Designing a minibinder against a Streptomyces DUF732 domain-containing protein

The binder covers a surface of the Streptomyces DUF732 domain-containing protein made of short helices and the loops beside them, where hydrophobic side chains lie among acidic ones and exposed backbone. The binder is a 63-residue helical miniprotein that meets this surface mainly with its second helix. Every structure here is a model, and every effect on binding is a computed judgment of the modelled interface, with nothing measured.

Target sequence: MTVRRPLAAILLLTATATACGSDKPDNSKPDNNPASIKNAAQEAVYADQAAKGDPGDLKGVTPSIVAEQGHHICKLLDQGQSVEDAAAQTRLGFSAKETGALIGAAPALCPQHGQAIDAWIAALGQ

Starting binder: DYERAFRELYERMPEDQQRLALSRAEIRARRVLREAGGEASREEILRAYYRTMRDYYERIRNA

Computed backbone of the complex, before any changes:
């Protein structure tokens, strides 16, 4: 593998995140910034909820990587886009099942949009 | 070869799309690894990264 650093970093990011979780004391060791700790906890909840919605696609992915999608969804909603429009943008890169899971978990990151997201999810149930 | 093509596509994306594209590529590469039972070759994984990035780039470019 001639280009081991960039590709290994991408693949190792997935494996490293899993390996980092194997050490016993894992809470807030890098720093104790309250905002950083709260953000990491919110991202873990988001990733867990998204994986429950679509475990075949989203389980085992590093929480911060999955949460990049959730942060983007929340940004679109904060900017005034509808849940339907945010879902359409997410569908550019994901299947309908993945999109439903990624949107449905977004209240973990932006709870102010929870009612609109829940309504959209209920409408998808058809 | 796939790694260079992937990096070139990544660098051409708008900055606000780069992290989304990486997130998407990582999700797909993880799926390839899981479907292969942890035995996916590095070429298979790199190909998944490249194809995911290419498909995403084409969609945002054409939108």
């Amino acid at each position: 593998m001639t280009v081991r650093r960039p590709l290994a970093a991408i693949l190792l990011l997935t494996a490293t995140a899993t390996a980092c979780g194997s050490d016993k004391p894992d809470n807030s060791k890098p720093d104790n910034n309250p905002a950083s700790i709260k953000n990491a906890a919110q991202e873990a909840v988001y990733a867990d909820q998204a994986a429950k919605g679509d475990p075949g696609d989203l389980k085992g992915v590093t929480p911060s990587i999955v949460a990049e999608q959730g942060h983007h969804i929340c940004k679109l909603l904060d900017q005034g886009q509808s849940v339907e429009d945010a879902a359409a943008q997410t569908r550019l890169g994901f299947s309908a099942k993945e999109t439903g899971a990624l949107i449905g978990a977004a209240p973990a990151l932006c709870p102010q949009h929870g009612q609109a997201i829940d309504a959209w999810i209920a409408a998808l149930g058809q | 070869d796939y790694e260079r093509a992937f990096r070139e596509l990544y660098e051409r994306m708008p900055e606000d799309q780069q992290r989304l594209a990486l997130s998407r590529a990582e999700i797909r590469a993880r799926r390839v690894l899981r479907e292969a039972g942890g035995e996916a070759s590095r070429e298979e994984i790199l190909r998944a990264y490249y194809r995911t990035m290419r498909d995403y780039y084409e969609r945002i470019r054409n939108a």

Each mutant is built on the running best and compared with it. Replacements are always in the binder.

The first mutant combines Arg7→Ile in helix 1 with Arg42→Lys in helix 3, and predicted binding is essentially unchanged. Neither position holds a steady contact with the target before or after, so the starting design remains the running best.

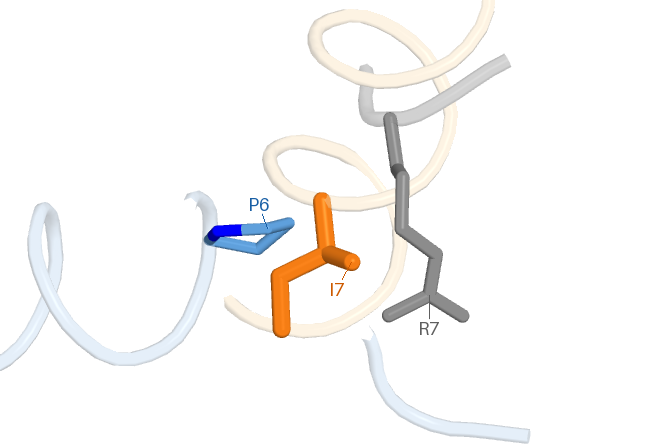
Binder Arg7→Ile with target Pro6, showing the old side chain in gray, the new one in orange and target residues in blue. These views use one predicted model apiece and draw its polar contacts as dashes; the text follows the consensus of the predictions, so the two can differ.

Arg24→Ile, in helix 2, is expected to enhance affinity. The arginine hydrogen bonds to the backbone of target Gly93 and lies against Gly93 and Phe94. Isoleucine keeps only the Phe94 contact, and as the binder shifts, its Ile27 loses touch with target Leu58. A compact hydrophobic group may suit the aromatic ring better than a long, charged one that is costly to strip of water. This mutant becomes the running best.

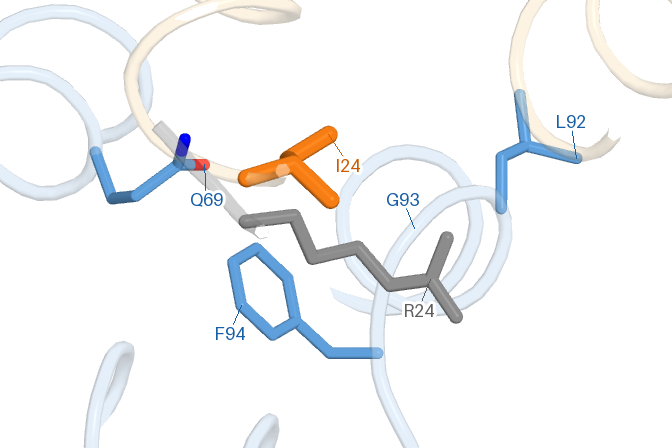
Binder Arg24→Ile with target Gln69, Leu92, Gly93 and Phe94.

Leu46→Ala, in helix 3, makes no appreciable difference to predicted binding. Neither side chain engages the target steadily in this pose, and the leucine stays.

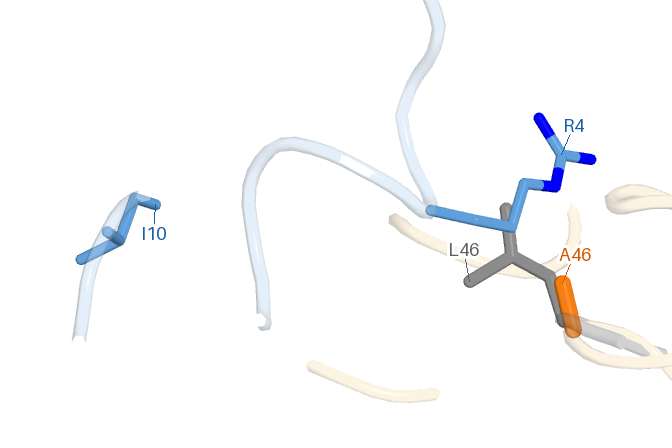
Binder Leu46→Ala with target Arg4 and Ile10.

Pairing Ile24→His with Arg59→Asn is computed to be neutral. Histidine recovers arginine's contacts with target Gly93 while keeping Phe94, and binder Ile27 regains target Leu58. In helix 3, Asn59 touches target Leu92 and bonds to its backbone just as Arg59 does. Unless the two effects cancel, position 24 tolerates a polar ring, and the Gly93 hydrogen bond brings no evident advantage. Neither replacement is kept.

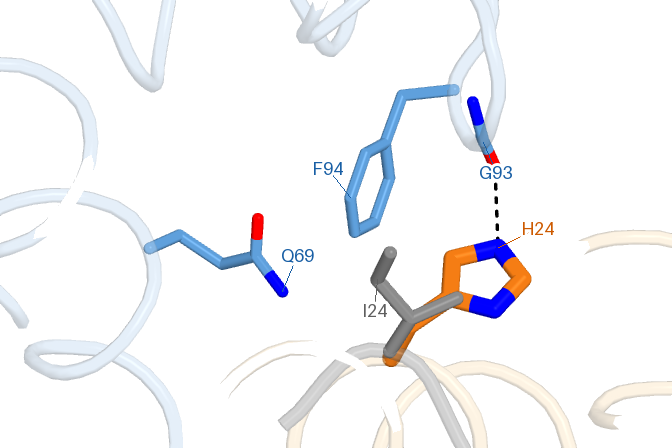
Binder Ile24→His with target Gln69, Gly93 and Phe94.

With Leu20→Ile, predicted binding is much stronger. This helix 2 residue keeps its backbone hydrogen bond to target Gln69 and its contact with His72, although it no longer packs against Gln69. The gains appear farther along the helix, where binder Ile27 now reaches target Asp57 and Leu58, and binder Arg28 forms a salt bridge with Asp57. Moving the side-chain branch closer to the backbone probably lets the whole helix settle more snugly. Ile20 joins Ile24 in the running best.

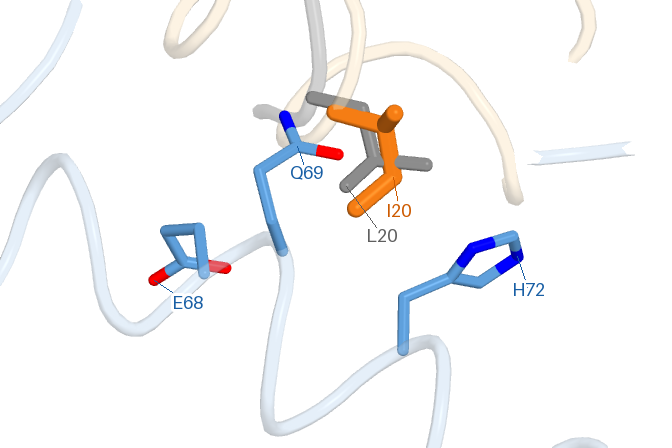
Binder Leu20→Ile with target Glu68, Gln69 and His72.

Ile24→Val together with Glu26→Ser is computed to be strongly unfavorable. Valine still meets target Phe94 and adds Gly93, while serine touches target Ile65 as the glutamate does. The shifted binder even gains contacts, from its Phe6 to target Ile10 and from its Arg34 to the backbone of target Gly56. The contacts therefore do not explain the loss. Shortening two interface side chains may loosen the fit, but the blame cannot be assigned to either, and both are dropped.

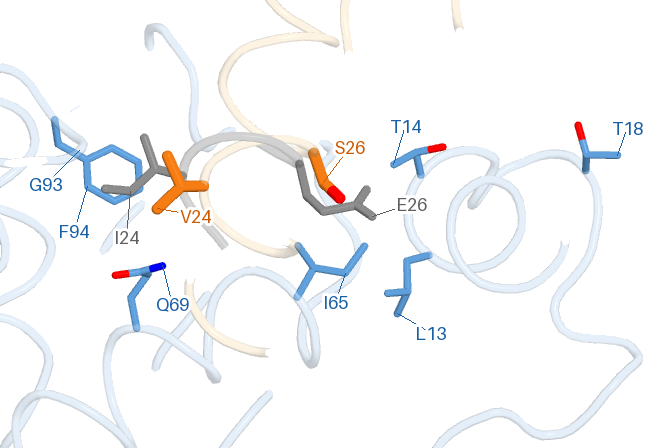
Binder Ile24→Val and Glu26→Ser with target Leu13, Thr14, Thr18, Ile65, Gln69, Gly93 and Phe94.

Arg42→Lys, now on its own, leaves predicted binding where it is. The arginine only grazes target Leu13, and lysine keeps the charge without making a steady contact. Arg42 is retained.

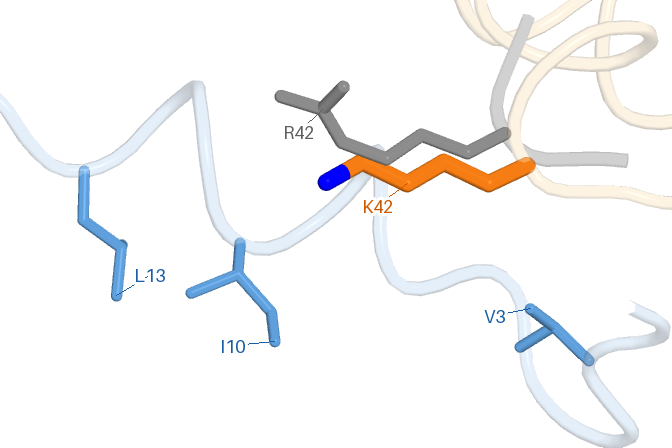
Binder Arg42→Lys with target Val3, Ile10 and Leu13.

Ile27→Tyr is expected to reduce affinity sharply. In the middle of helix 2, the isoleucine nestles among target Asp57, Leu58, Val61 and Phe94. Tyrosine keeps the hydrophobic partners and adds hydrogen bonds to target Glu98 and the Asp57 backbone, but the pose moves. Binder Ile20 and Arg31 pick up target Glu68 and Glu98, respectively, while binder Ser23 loses its hydrogen bond to Gln69, Arg28 its salt bridge to Asp57, and Arg30 its contact with Val61. The ring seems too large for this hollow, gaining its own bonds at its neighbors' expense. Ile27 stays.

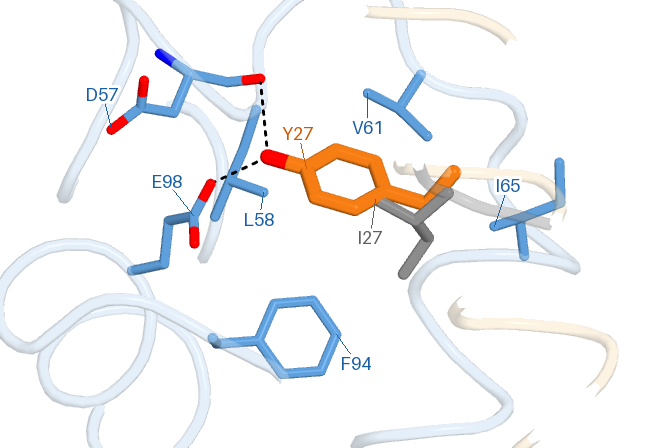
Binder Ile27→Tyr with target Asp57, Leu58, Val61, Ile65, Phe94 and Glu98.

Glu26→Gln has little effect on predicted binding and is not adopted. Both side chains rest against target Ile65, and since they are nearly the same shape, the negative charge appears dispensable.

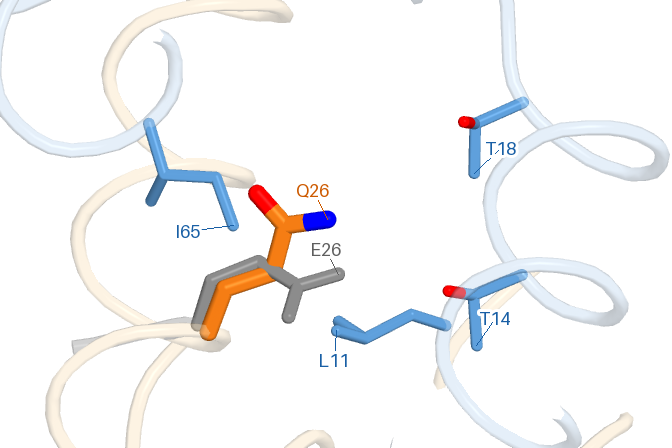
Binder Glu26→Gln with target Leu11, Thr14, Thr18 and Ile65.

The combination of Ala25→Val and Arg30→Ala, both in helix 2, is computed to be favorable. Position 25 has no steady target contact either way. Arg30 lies against target Val61, whereas alanine just brushes Val61 and Ile10. In the adjusted pose, binder Ile20 packs against target Gln69 and binder Arg34 bonds to the backbone of target Lys59. Binder Ile27 loses Val61, however, and binder Arg59 approaches the similarly charged target Arg91. Removing a bulky charge from a hydrophobic spot could help, as could a change in the binder's internal packing around the valine, and the two cannot be separated. Both enter the running best.

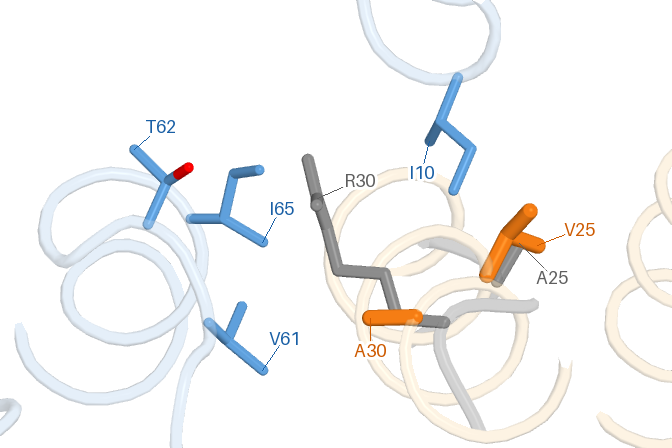
Binder Ala25→Val and Arg30→Ala with target Ile10, Val61, Thr62 and Ile65.

Predicted binding holds steady with Arg19→Lys. Lysine still lies against target Glu68 but lacks arginine's salt bridge to it, which suggests that this ion pair near the start of helix 2 contributes little. The running best keeps Arg19.

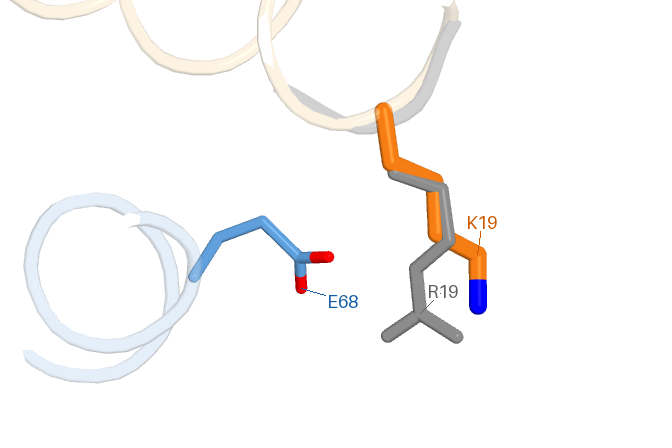
Binder Arg19→Lys with target Glu68.

Leu33→Ala is not expected to alter affinity much. Toward the far end of helix 2, the leucine touches target Pro6 and Ile10, and alanine gives up both. These contacts seem to be peripheral, but with no gain the replacement is set aside.

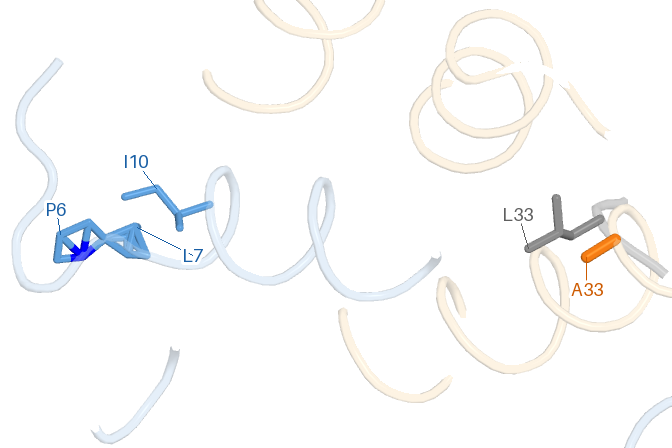
Binder Leu33→Ala with target Pro6, Leu7 and Ile10.

For Ala29→Asn, predicted binding is weaker, even though neither residue makes a steady target contact. The binder shifts so that its Ile27 loses target Asp57 and Leu58, and its Ile20 stops packing against Gln69. New contacts from binder Ile24, Arg28 and Arg31, to target Gly93, Phe94 and Gly56 respectively, apparently fail to compensate. Asparagine favors a helix much less than alanine does, so it may disturb helix 2 from within. Ala29 remains.

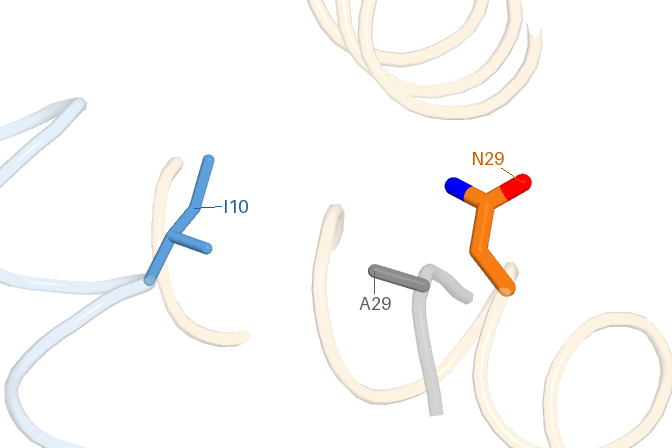
Binder Ala29→Asn with target Ile10.

Leu46→Ile is computed to be neither favorable nor unfavorable. In the current pose the leucine does reach target Leu13, and isoleucine loses that contact at no evident cost. The running best is unchanged.

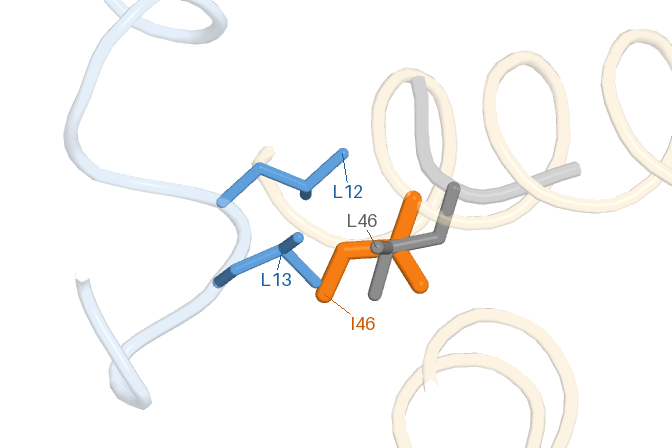
Binder Leu46→Ile with target Leu12 and Leu13.

Next door, Ile45→Leu also leaves predicted binding about the same. Isoleucine has no steady partner, whereas leucine meets target Val3, and binder Phe6, Tyr10 and Leu22 all gain contact with target Leu12. Extra hydrophobic contact with the target's N-terminal stretch seems to earn little, and the replacement is not carried forward.

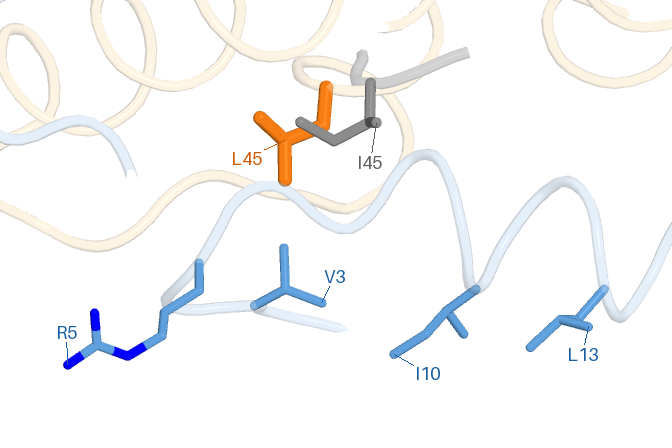
Binder Ile45→Leu with target Val3, Arg5, Ile10 and Leu13.

Ser23→Gln with Ile60→Ala is expected to reduce affinity substantially. The small serine in helix 2 hydrogen bonds to target Gln69 and the backbone of Ile65. Glutamine bonds to Glu68 and Gln69 but loses the backbone link. Binder Ile20 also gives up its hydrogen bond and packing with Gln69, and binder Arg19 no longer packs against Glu68, while binder Ile24 gains target Gly93. Position 60 only skims target Leu92 in either form. A longer residue at 23 plausibly wedges the helices apart, though the loss of Ile60 could also matter. Neither is kept.

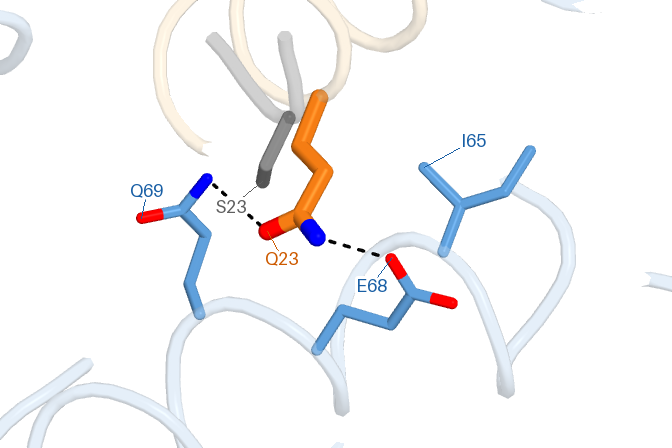
Binder Ser23→Gln with target Ile65, Glu68 and Gln69.

Arg19→Ala is computed to be roughly neutral. Alanine still touches target Glu68 but cannot form the salt bridge, and binder Arg28 gains contact with target Phe94. As with lysine, the ion pair looks optional, and the running best stands.

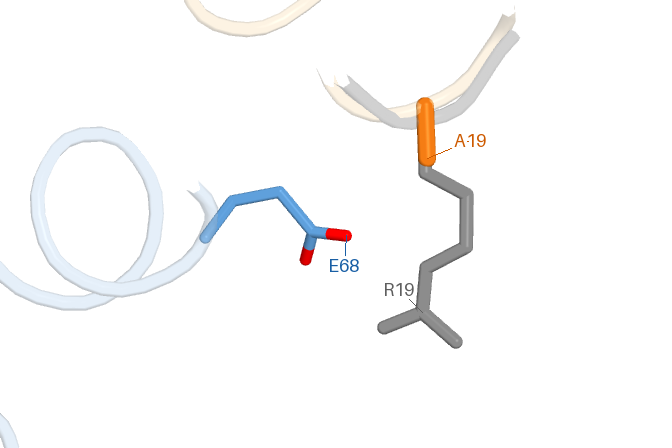
Binder Arg19→Ala with target Glu68.

Combining Leu33→Ile with Glu39→Asn produces no clear change in predicted binding. Ile33 loses target Pro6 and Ile10, and Asn39, in the loop after helix 2, loses the glutamate's faint contact with target Thr2 and Val3. This again suggests that the N-terminal stretch matters little, and neither replacement is retained.

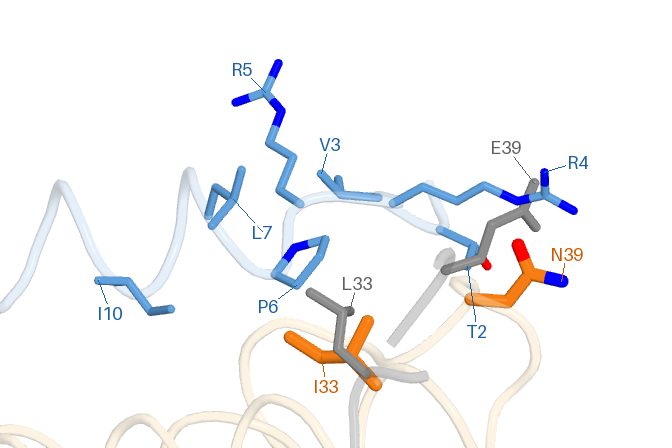
Binder Leu33→Ile and Glu39→Asn with target Thr2, Val3, Arg4, Arg5, Pro6, Leu7 and Ile10.

The best design overall carries Leu20→Ile, Arg24→Ile, Ala25→Val and Arg30→Ala. Its predicted binding is much stronger than that of the starting design, and its interface is modelled with confidence.

Final binder: DYERAFRELYERMPEDQQRIALSIVEIRAARVLREAGGEASREEILRAYYRTMRDYYERIRNA

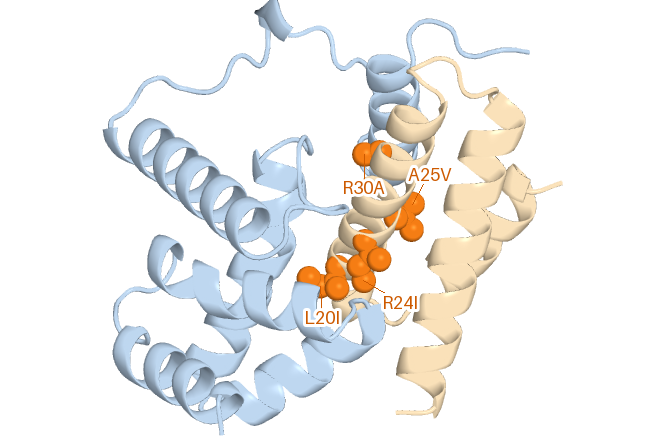
The whole final complex, with the target in pale blue, the binder in pale orange and side chains that differ from the start as orange spheres.

For this target, the predictions favor a closely seated helix 2 with compact side chains. Binder position 20 prefers isoleucine to leucine, against target Glu68, Gln69 and His72. Position 24 does well with isoleucine on target Phe94, with histidine apparently tolerated, and position 27 suits a medium-sized aliphatic residue between target Leu58 and Phe94. Position 23 seems to need a small hydrogen-bonding side chain that can sit by the target Ile65 backbone and Gln69, while position 26 accepts glutamate or glutamine. Val25 and Ala30 are favored as a pair. Binder Arg28 and Arg31 meet the acidic patch formed by target Asp57 and Glu98, although neither is tested by replacement.

The predictions argue against a bulky aromatic at 27, asparagine at 29, shrinking 24 and 26 together, and glutamine at 23 combined with alanine at 60. They are largely indifferent to the salt bridge from position 19 and to individual contacts with the target's N-terminal stretch. An added contact is worth little here if it disturbs the way helix 2 sits on the target.